Interviewer: The target is an HNH endonuclease signature motif protein from Lactiplantibacillus, possibly one domain of it, and the binder is a nanobody.

Target: MRMKVCRMSGCNELVSYEQENPFCAKHASCYKPRPYQHYNKWERKQLSKDYNHNYRDKEANAFYHSVAWRKLSRVAKERAYMTCECCGHTALGKGKLVVDHITPRRIDKRKQLDSNNLWVLCYSCHYWKGQLEQDIYEDGDENFISNLDVATQWNKESCREWILAHKH

Starting nanobody: EVQLVESGGGLVQPGGSLRLSCTTSTSIRRLLSTGWYRQAPGKQRELVASIIGFSTIKYADSMKGRFTISRDNARNTVFLEMNNLTTEDTAVYYCNALLGRSSSGGKSYWGQGTQVTVSS

Folding the sequences together gives this model.
Amino acid sequence: MRMKVCRMSGCNELVSYEQENPFCAKHASCYKPRPYQHYNKWERKQLSKDYNHNYRDKEANAFYHSVAWRKLSRVAKERAYMTCECCGHTALGKGKLVVDHITPRRIDKRKQLDSNNLWVLCYSCHYWKGQLEQDIYEDGDENFISNLDVATQWNKESCREWILAHKH
Amino acid sequence: EVQLVESGGGLVQPGGSLRLSCTTSTSIRRLLSTGWYRQAPGKQRELVASIIGFSTIKYADSMKGRFTISRDNARNTVFLEMNNLTTEDTAVYYCNALLGRSSSGGKSYWGQGTQVTVSS
């Protein structure tokens, strides 16, 4: 039986290739089959957005399942001794830590396998890193490119200081 | 909305000094970054110096230790101290700030600019 990975980004569950719903049991409710209909201009714009997000999800899923990433991620966690590199708390039990990119993949894919661009975070610090990334790399007006040179000056230390100031 | 007002530009002789000020309409502690850019005639805008987060300071390599960025949180003001100026420093200097908006993404704000002219 041919298998494929669940469509949810970051999910490693396998589903049958013949399964119409491309999501695993945990994410099955995310499937929204589209009936035939005519779409207006606004609706077509929304469908185009959905297609772009799905493409990015597939690319990211392939990267995070790659042999190179799995090896590098495992080494990073082992070297961290179950300790968050931002706040210093030791996480007990597997799966309580994530390996994250200091500079996100969407900003500079050349660094996606650079061990100097990785750090191990607890879920709380990872959440706040995500909030910071939205603020420094995304602009609701979609003119963030004009400020990219400032955004790329954020480093591990400045991110850590910001996260610690907001994590309470 | 954040408003940025620059001051301190002007005409100065080579070797001279100027101090630029940028006053923000919001608390400077709310800003993810603040900084100075410059644009000379016919050239692209370039970074001069920035304060990233709370304490990280970055200078463009070309400033060679002649410029110092600092801030006064009580006055919501960012400064650029420029020393040993040369004619290559002639430009319009712009203040920039990045405000964090969480799920809405960041928003960048620019001042109107202040002219710095270095000539003998």

How does it sit?

Designer: Everything here, structures and outcomes alike, is computed rather than measured. Numbering is sequential, without an antibody scheme. The binder's CDR1 sets L32 against the target's D135, W154 and W162. CDR2 lies along helical residues from V150 to A165, hydrogen-bonding to Q153 and E161. CDR3 offers its backbone to D135 and E138, and forms salt bridges with D139 and D141.

Interviewer: Say we engineer L32->Y, F54->W and S103->M into the binder. Gain, loss, or no real change?

Designer: A large predicted loss, with no reliable placement on the target. L32 nestles among the target's tryptophans, CDR2's F54 covers E161 and A165, and CDR3's S103 grazes Q131 and Q134. Added bulk may crowd the fit, but no single mutation can be blamed.

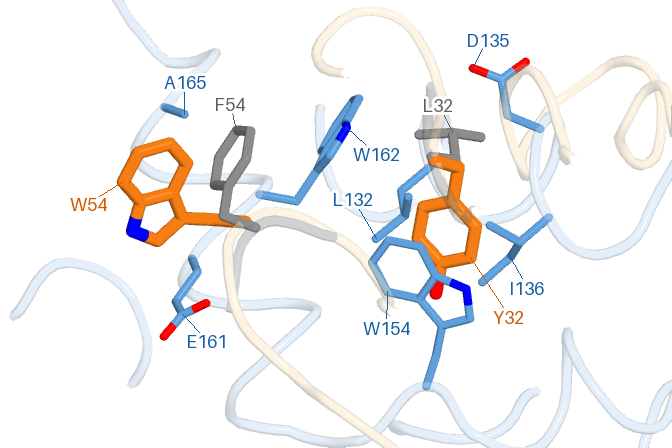
F54->W and L32->Y on the earlier pose near the target's W154, E161 and W162, with old side chains gray, new ones orange and target residues blue. Dashes in these pictures mark polar contacts in a single prediction; the text counts only contacts that most of the models share.

Interviewer: Is G100->S with S102->T and G106->Q, all in CDR3, an upgrade or a downgrade?

Designer: A steep predicted downgrade, leaving the pose uncertain. G100 skims the target's D135, while S102 and G106 bond to it through their backbones. Replacing glycines may restrict the loop shapes that allow this.

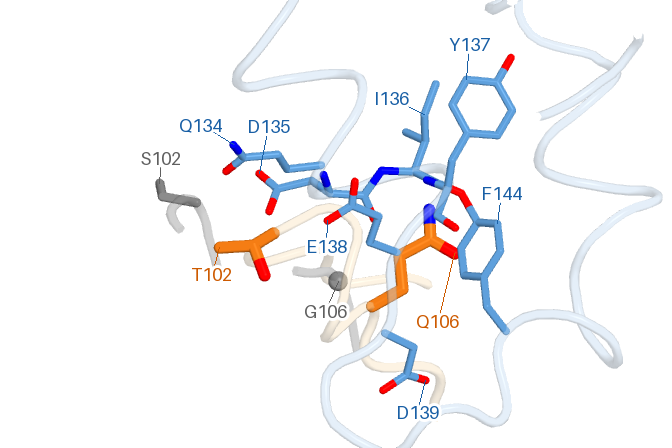
G106->Q and S102->T on the earlier pose near the target's D135 and E138.

Interviewer: Does G105->R bind more tightly than the running best?

Designer: No, predicted binding is far weaker, with no dependable pose. This CDR3 glycine brushes the target's Q134, D135 and E138. Arginine should suit those acids, so room or flexibility probably matters more than charge here.

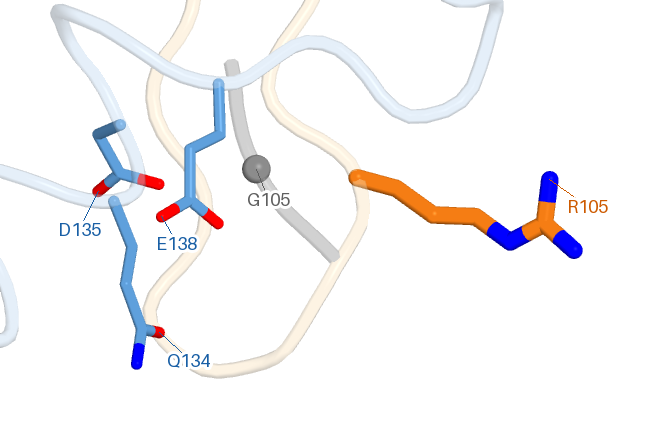
G105->R on the earlier pose near the target's Q134, D135 and E138.

Interviewer: Say we put G53->A into CDR2. Gain, loss, or no change?

Designer: A predicted gain, and it becomes the running best. Glycine hardly reaches the target's W154, whereas alanine meets W154, S158 and E161, so its methyl probably fills a small gap. The binder's I52 and T56 gain contact with S158, and L47 with Q153, although K107 loses its salt bridge to D141.

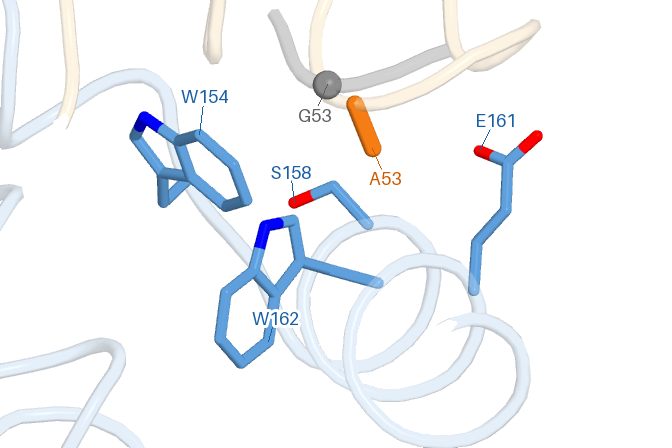
G53->A near the target's W154, S158 and E161.

Interviewer: Is S104->R in CDR3 an upgrade or a downgrade?

Designer: Neither; a sideways move in the predictions, so serine stays. Arginine keeps the backbone bond to the target's G140 and adds a salt bridge with D141. That pair may be too exposed to water to help.

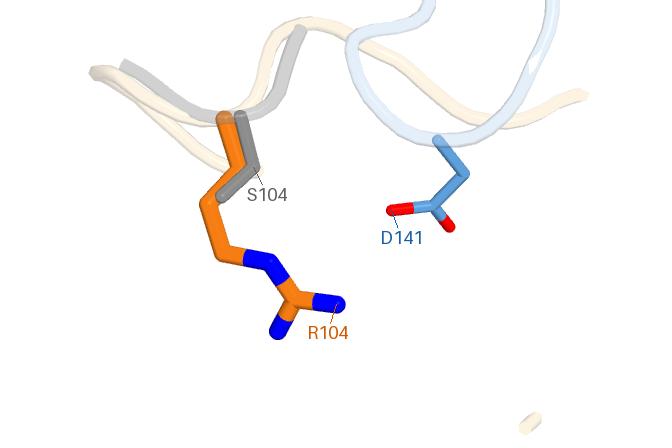
S104->R near the target's D141.

Interviewer: Does A53->H with S103->H and G105->H bind more tightly?

Designer: No, modelled binding is much weaker, without a trustworthy pose. A ring may overfill alanine's space by the target's W154, but the CDR3 histidines, replacing small residues near Q134, could also be responsible.

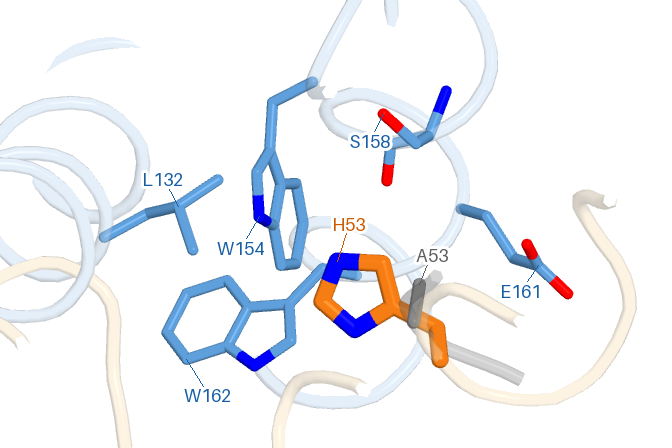
A53->H on the earlier pose near the target's W154, S158 and E161.

Interviewer: Say we make L32->M alone. Gain, loss, or no change?

Designer: A large predicted loss, and the placement becomes unreliable. Methionine is also hydrophobic, but unbranched and more flexible, so it may not reproduce leucine's fit against the target's W154 and W162.

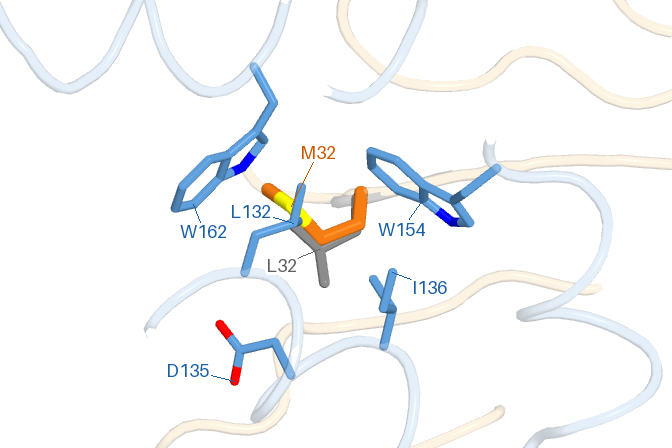
L32->M on the earlier pose near the target's D135, W154 and W162.

Interviewer: Is S55->K in CDR2 an upgrade or a downgrade?

Designer: A severe computed downgrade, with no clear docking position. Serine bonds to the target's E161 through both backbone and hydroxyl. Lysine offers the opposite charge to E161, but is probably too long to preserve that geometry.

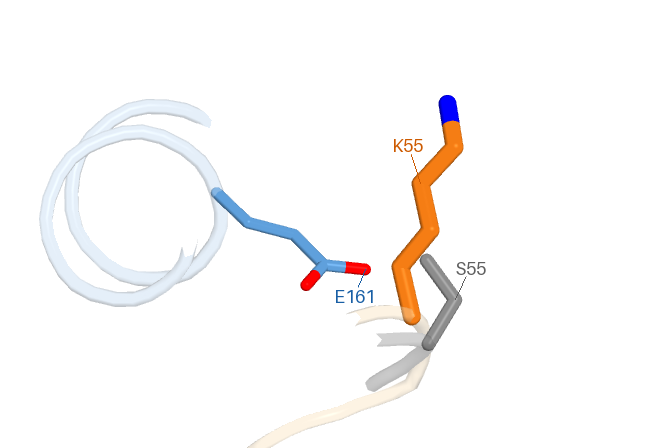
S55->K on the earlier pose near the target's E161.

Interviewer: Does L32->A bind more tightly?

Designer: No, predicted binding falls sharply, and the pose is again doubtful. Alanine probably leaves a cavity by the target's tryptophans. Together with methionine's result, that suggests this site needs leucine's shape as well as its greasiness.

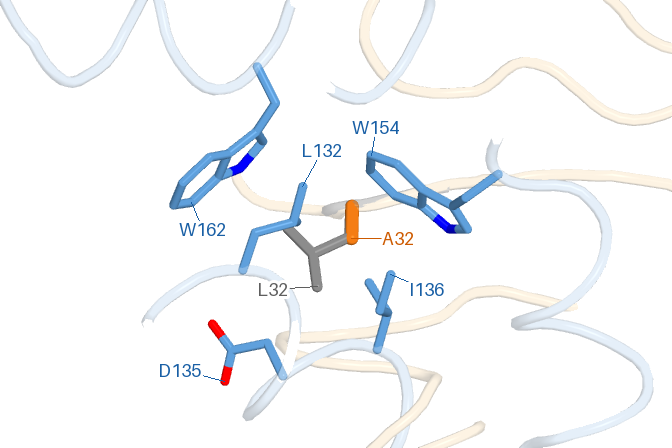
L32->A on the earlier pose near the target's W154 and W162.

Interviewer: Say we combine N96->L, S102->G and S108->M in CDR3. Gain, loss, or no change?

Designer: A predicted gain, and all three carry forward. Polar residues that only graze the target give way to L96 resting on V150 and M108 on N147 and V150. G102 keeps the backbone bond to D135. Better hydrophobic cover plausibly outweighs losing the binder's L98 contact with V150 and an R101 salt bridge with D141, though the credit can't be divided.

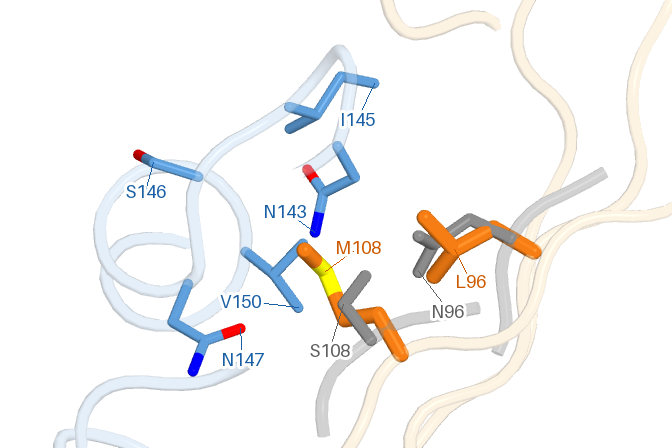
S108->M and N96->L near the target's N147 and V150.

Interviewer: Is T56->R with G100->Y and S104->K an upgrade or a downgrade?

Designer: A major predicted downgrade, with no settled pose. CDR2's T56 touches the target's S158 and bonds to E161, G100 lies by D135, and S104 now has no lasting contact. Position 104 tolerates arginine earlier, so bulk at 56 or 100 is the likelier cause.

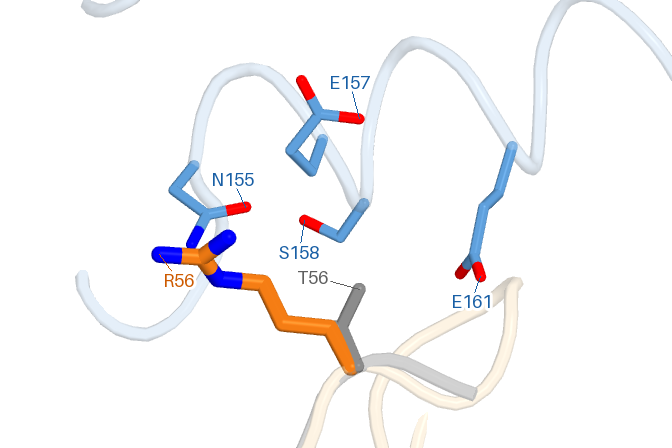
T56->R on the earlier pose near the target's S158 and E161.

Interviewer: Does G106->S bind more tightly?

Designer: No, predicted binding is weaker. Serine still bonds to the target's D135 backbone, but glycine's backbone-to-backbone link goes. The binder's G102 also loses D135, and M108 loses N147, suggesting that even a small side chain shifts the loop.

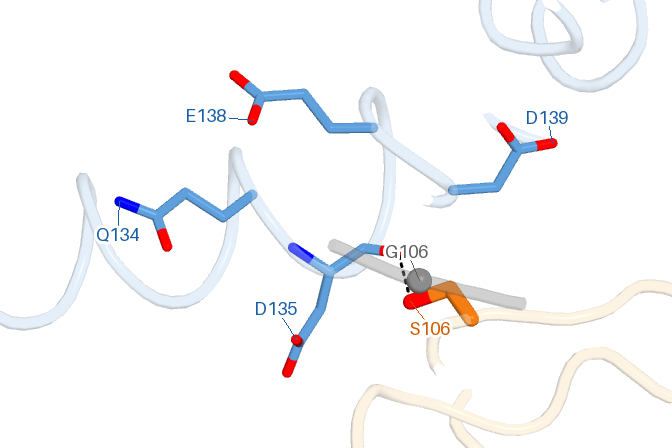
G106->S near the target's D135 and E138.

Interviewer: Say we introduce L98->N in CDR3. Gain, loss, or no change?

Designer: A large predicted loss, with no convincing pose. Leucine only lightly touches the target's D135, I136 and V150, so contacts don't explain the size. A polar amide may suit these largely hydrophobic surroundings poorly.

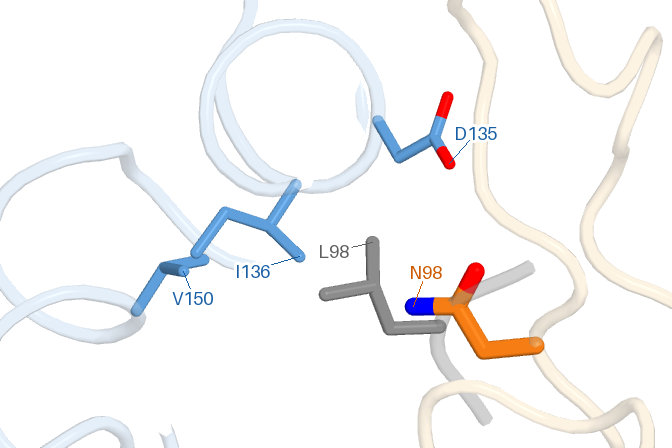
L98->N near the target's D135, I136 and V150.

Interviewer: Is I52->Q with T56->H and K107->N an upgrade or a downgrade?

Designer: A heavy modelled downgrade, and the placement is uncertain. CDR2's I52 lies against the target's Q153, W154 and S158, T56 bonds to E161, and CDR3's K107 pairs with D141 in the running best. Disturbing any of these could contribute.

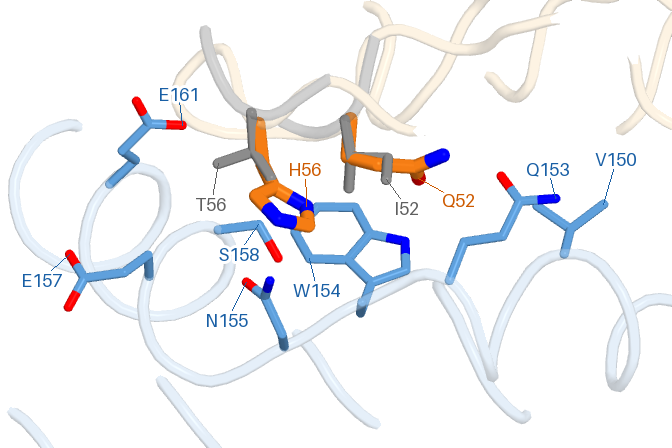
I52->Q and T56->H on the earlier pose near the target's W154, S158 and E161.

Interviewer: Does R29->N with T56->V and S103->G bind more tightly?

Designer: Yes, it is predicted to, and becomes the running best. CDR1's position 29 makes no lasting contact either way. V56 gives up threonine's bond to the target's E161 but leans on E157 and S158. Where S103 only skims Q134, G103 bonds to D135 through its backbone, as S104 and G105 now do, and L32 reaches L132. Glycine may let CDR3 wrap D135 more closely, though this step doesn't isolate it.

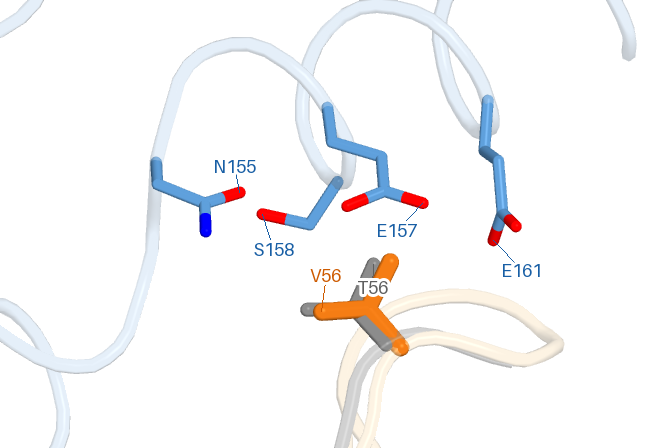
T56->V near the target's E157, S158 and E161.

Interviewer: Say we try F54->H, V56->L and G105->Y. Gain, loss, or no change?

Designer: A large predicted loss, without a reliable pose. The mutations disturb F54 over the target's E161 and A165, V56 against E157 and S158, and G105's backbone bond to D135. Tyrosine is suspect, given arginine's result at 105, but the others may contribute.

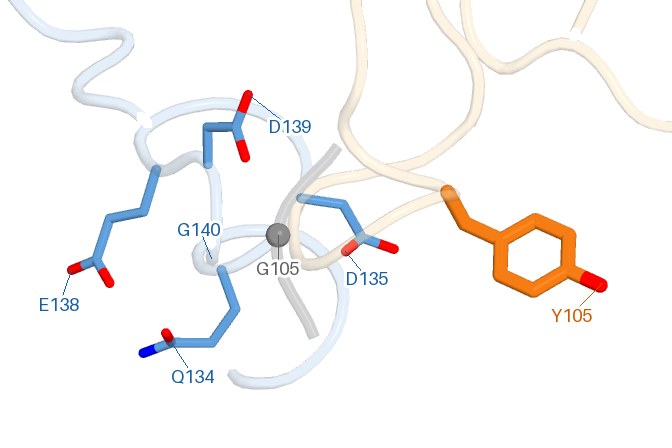
G105->Y on the earlier pose near the target's D135 and E138.

Interviewer: Which design comes out best overall?

Designer: The one carrying R29->N, G53->A, T56->V, N96->L, S102->G, S103->G and S108->M. It is predicted to bind far better than the start, with a confidently modelled interface.

Final nanobody: EVQLVESGGGLVQPGGSLRLSCTTSTSINRLLSTGWYRQAPGKQRELVASIIAFSVIKYADSMKGRFTISRDNARNTVFLEMNNLTTEDTAVYYCLALLGRGGSGGKMYWGQGTQVTVSS

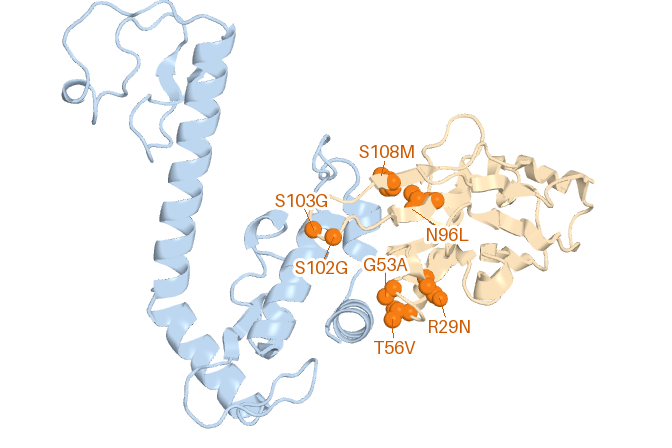
The final complex, with the target pale blue, the binder pale orange and side chains that differ from the start as orange spheres.

Interviewer: So what does this target want?

Designer: The predictions favor closely fitted hydrophobic side chains: leucine at binder position 32 against the target's W154 and W162, I52 and a small A53 by W154, F54 over A165, and a compact V56 by S158. L96, L98 and M108 cover the target's I136, F144 and V150. Short polar S55 holds E161, while S50 and framework Y37 bond to Q153. A glycine-rich CDR3 offers its backbone from 101 to 106 to D135.

They disfavor replacing L32, making L98 polar, lengthening S55, or adding side chains at 105 and 106. Although this surface is acidic, none of the added positive charges improves predicted binding.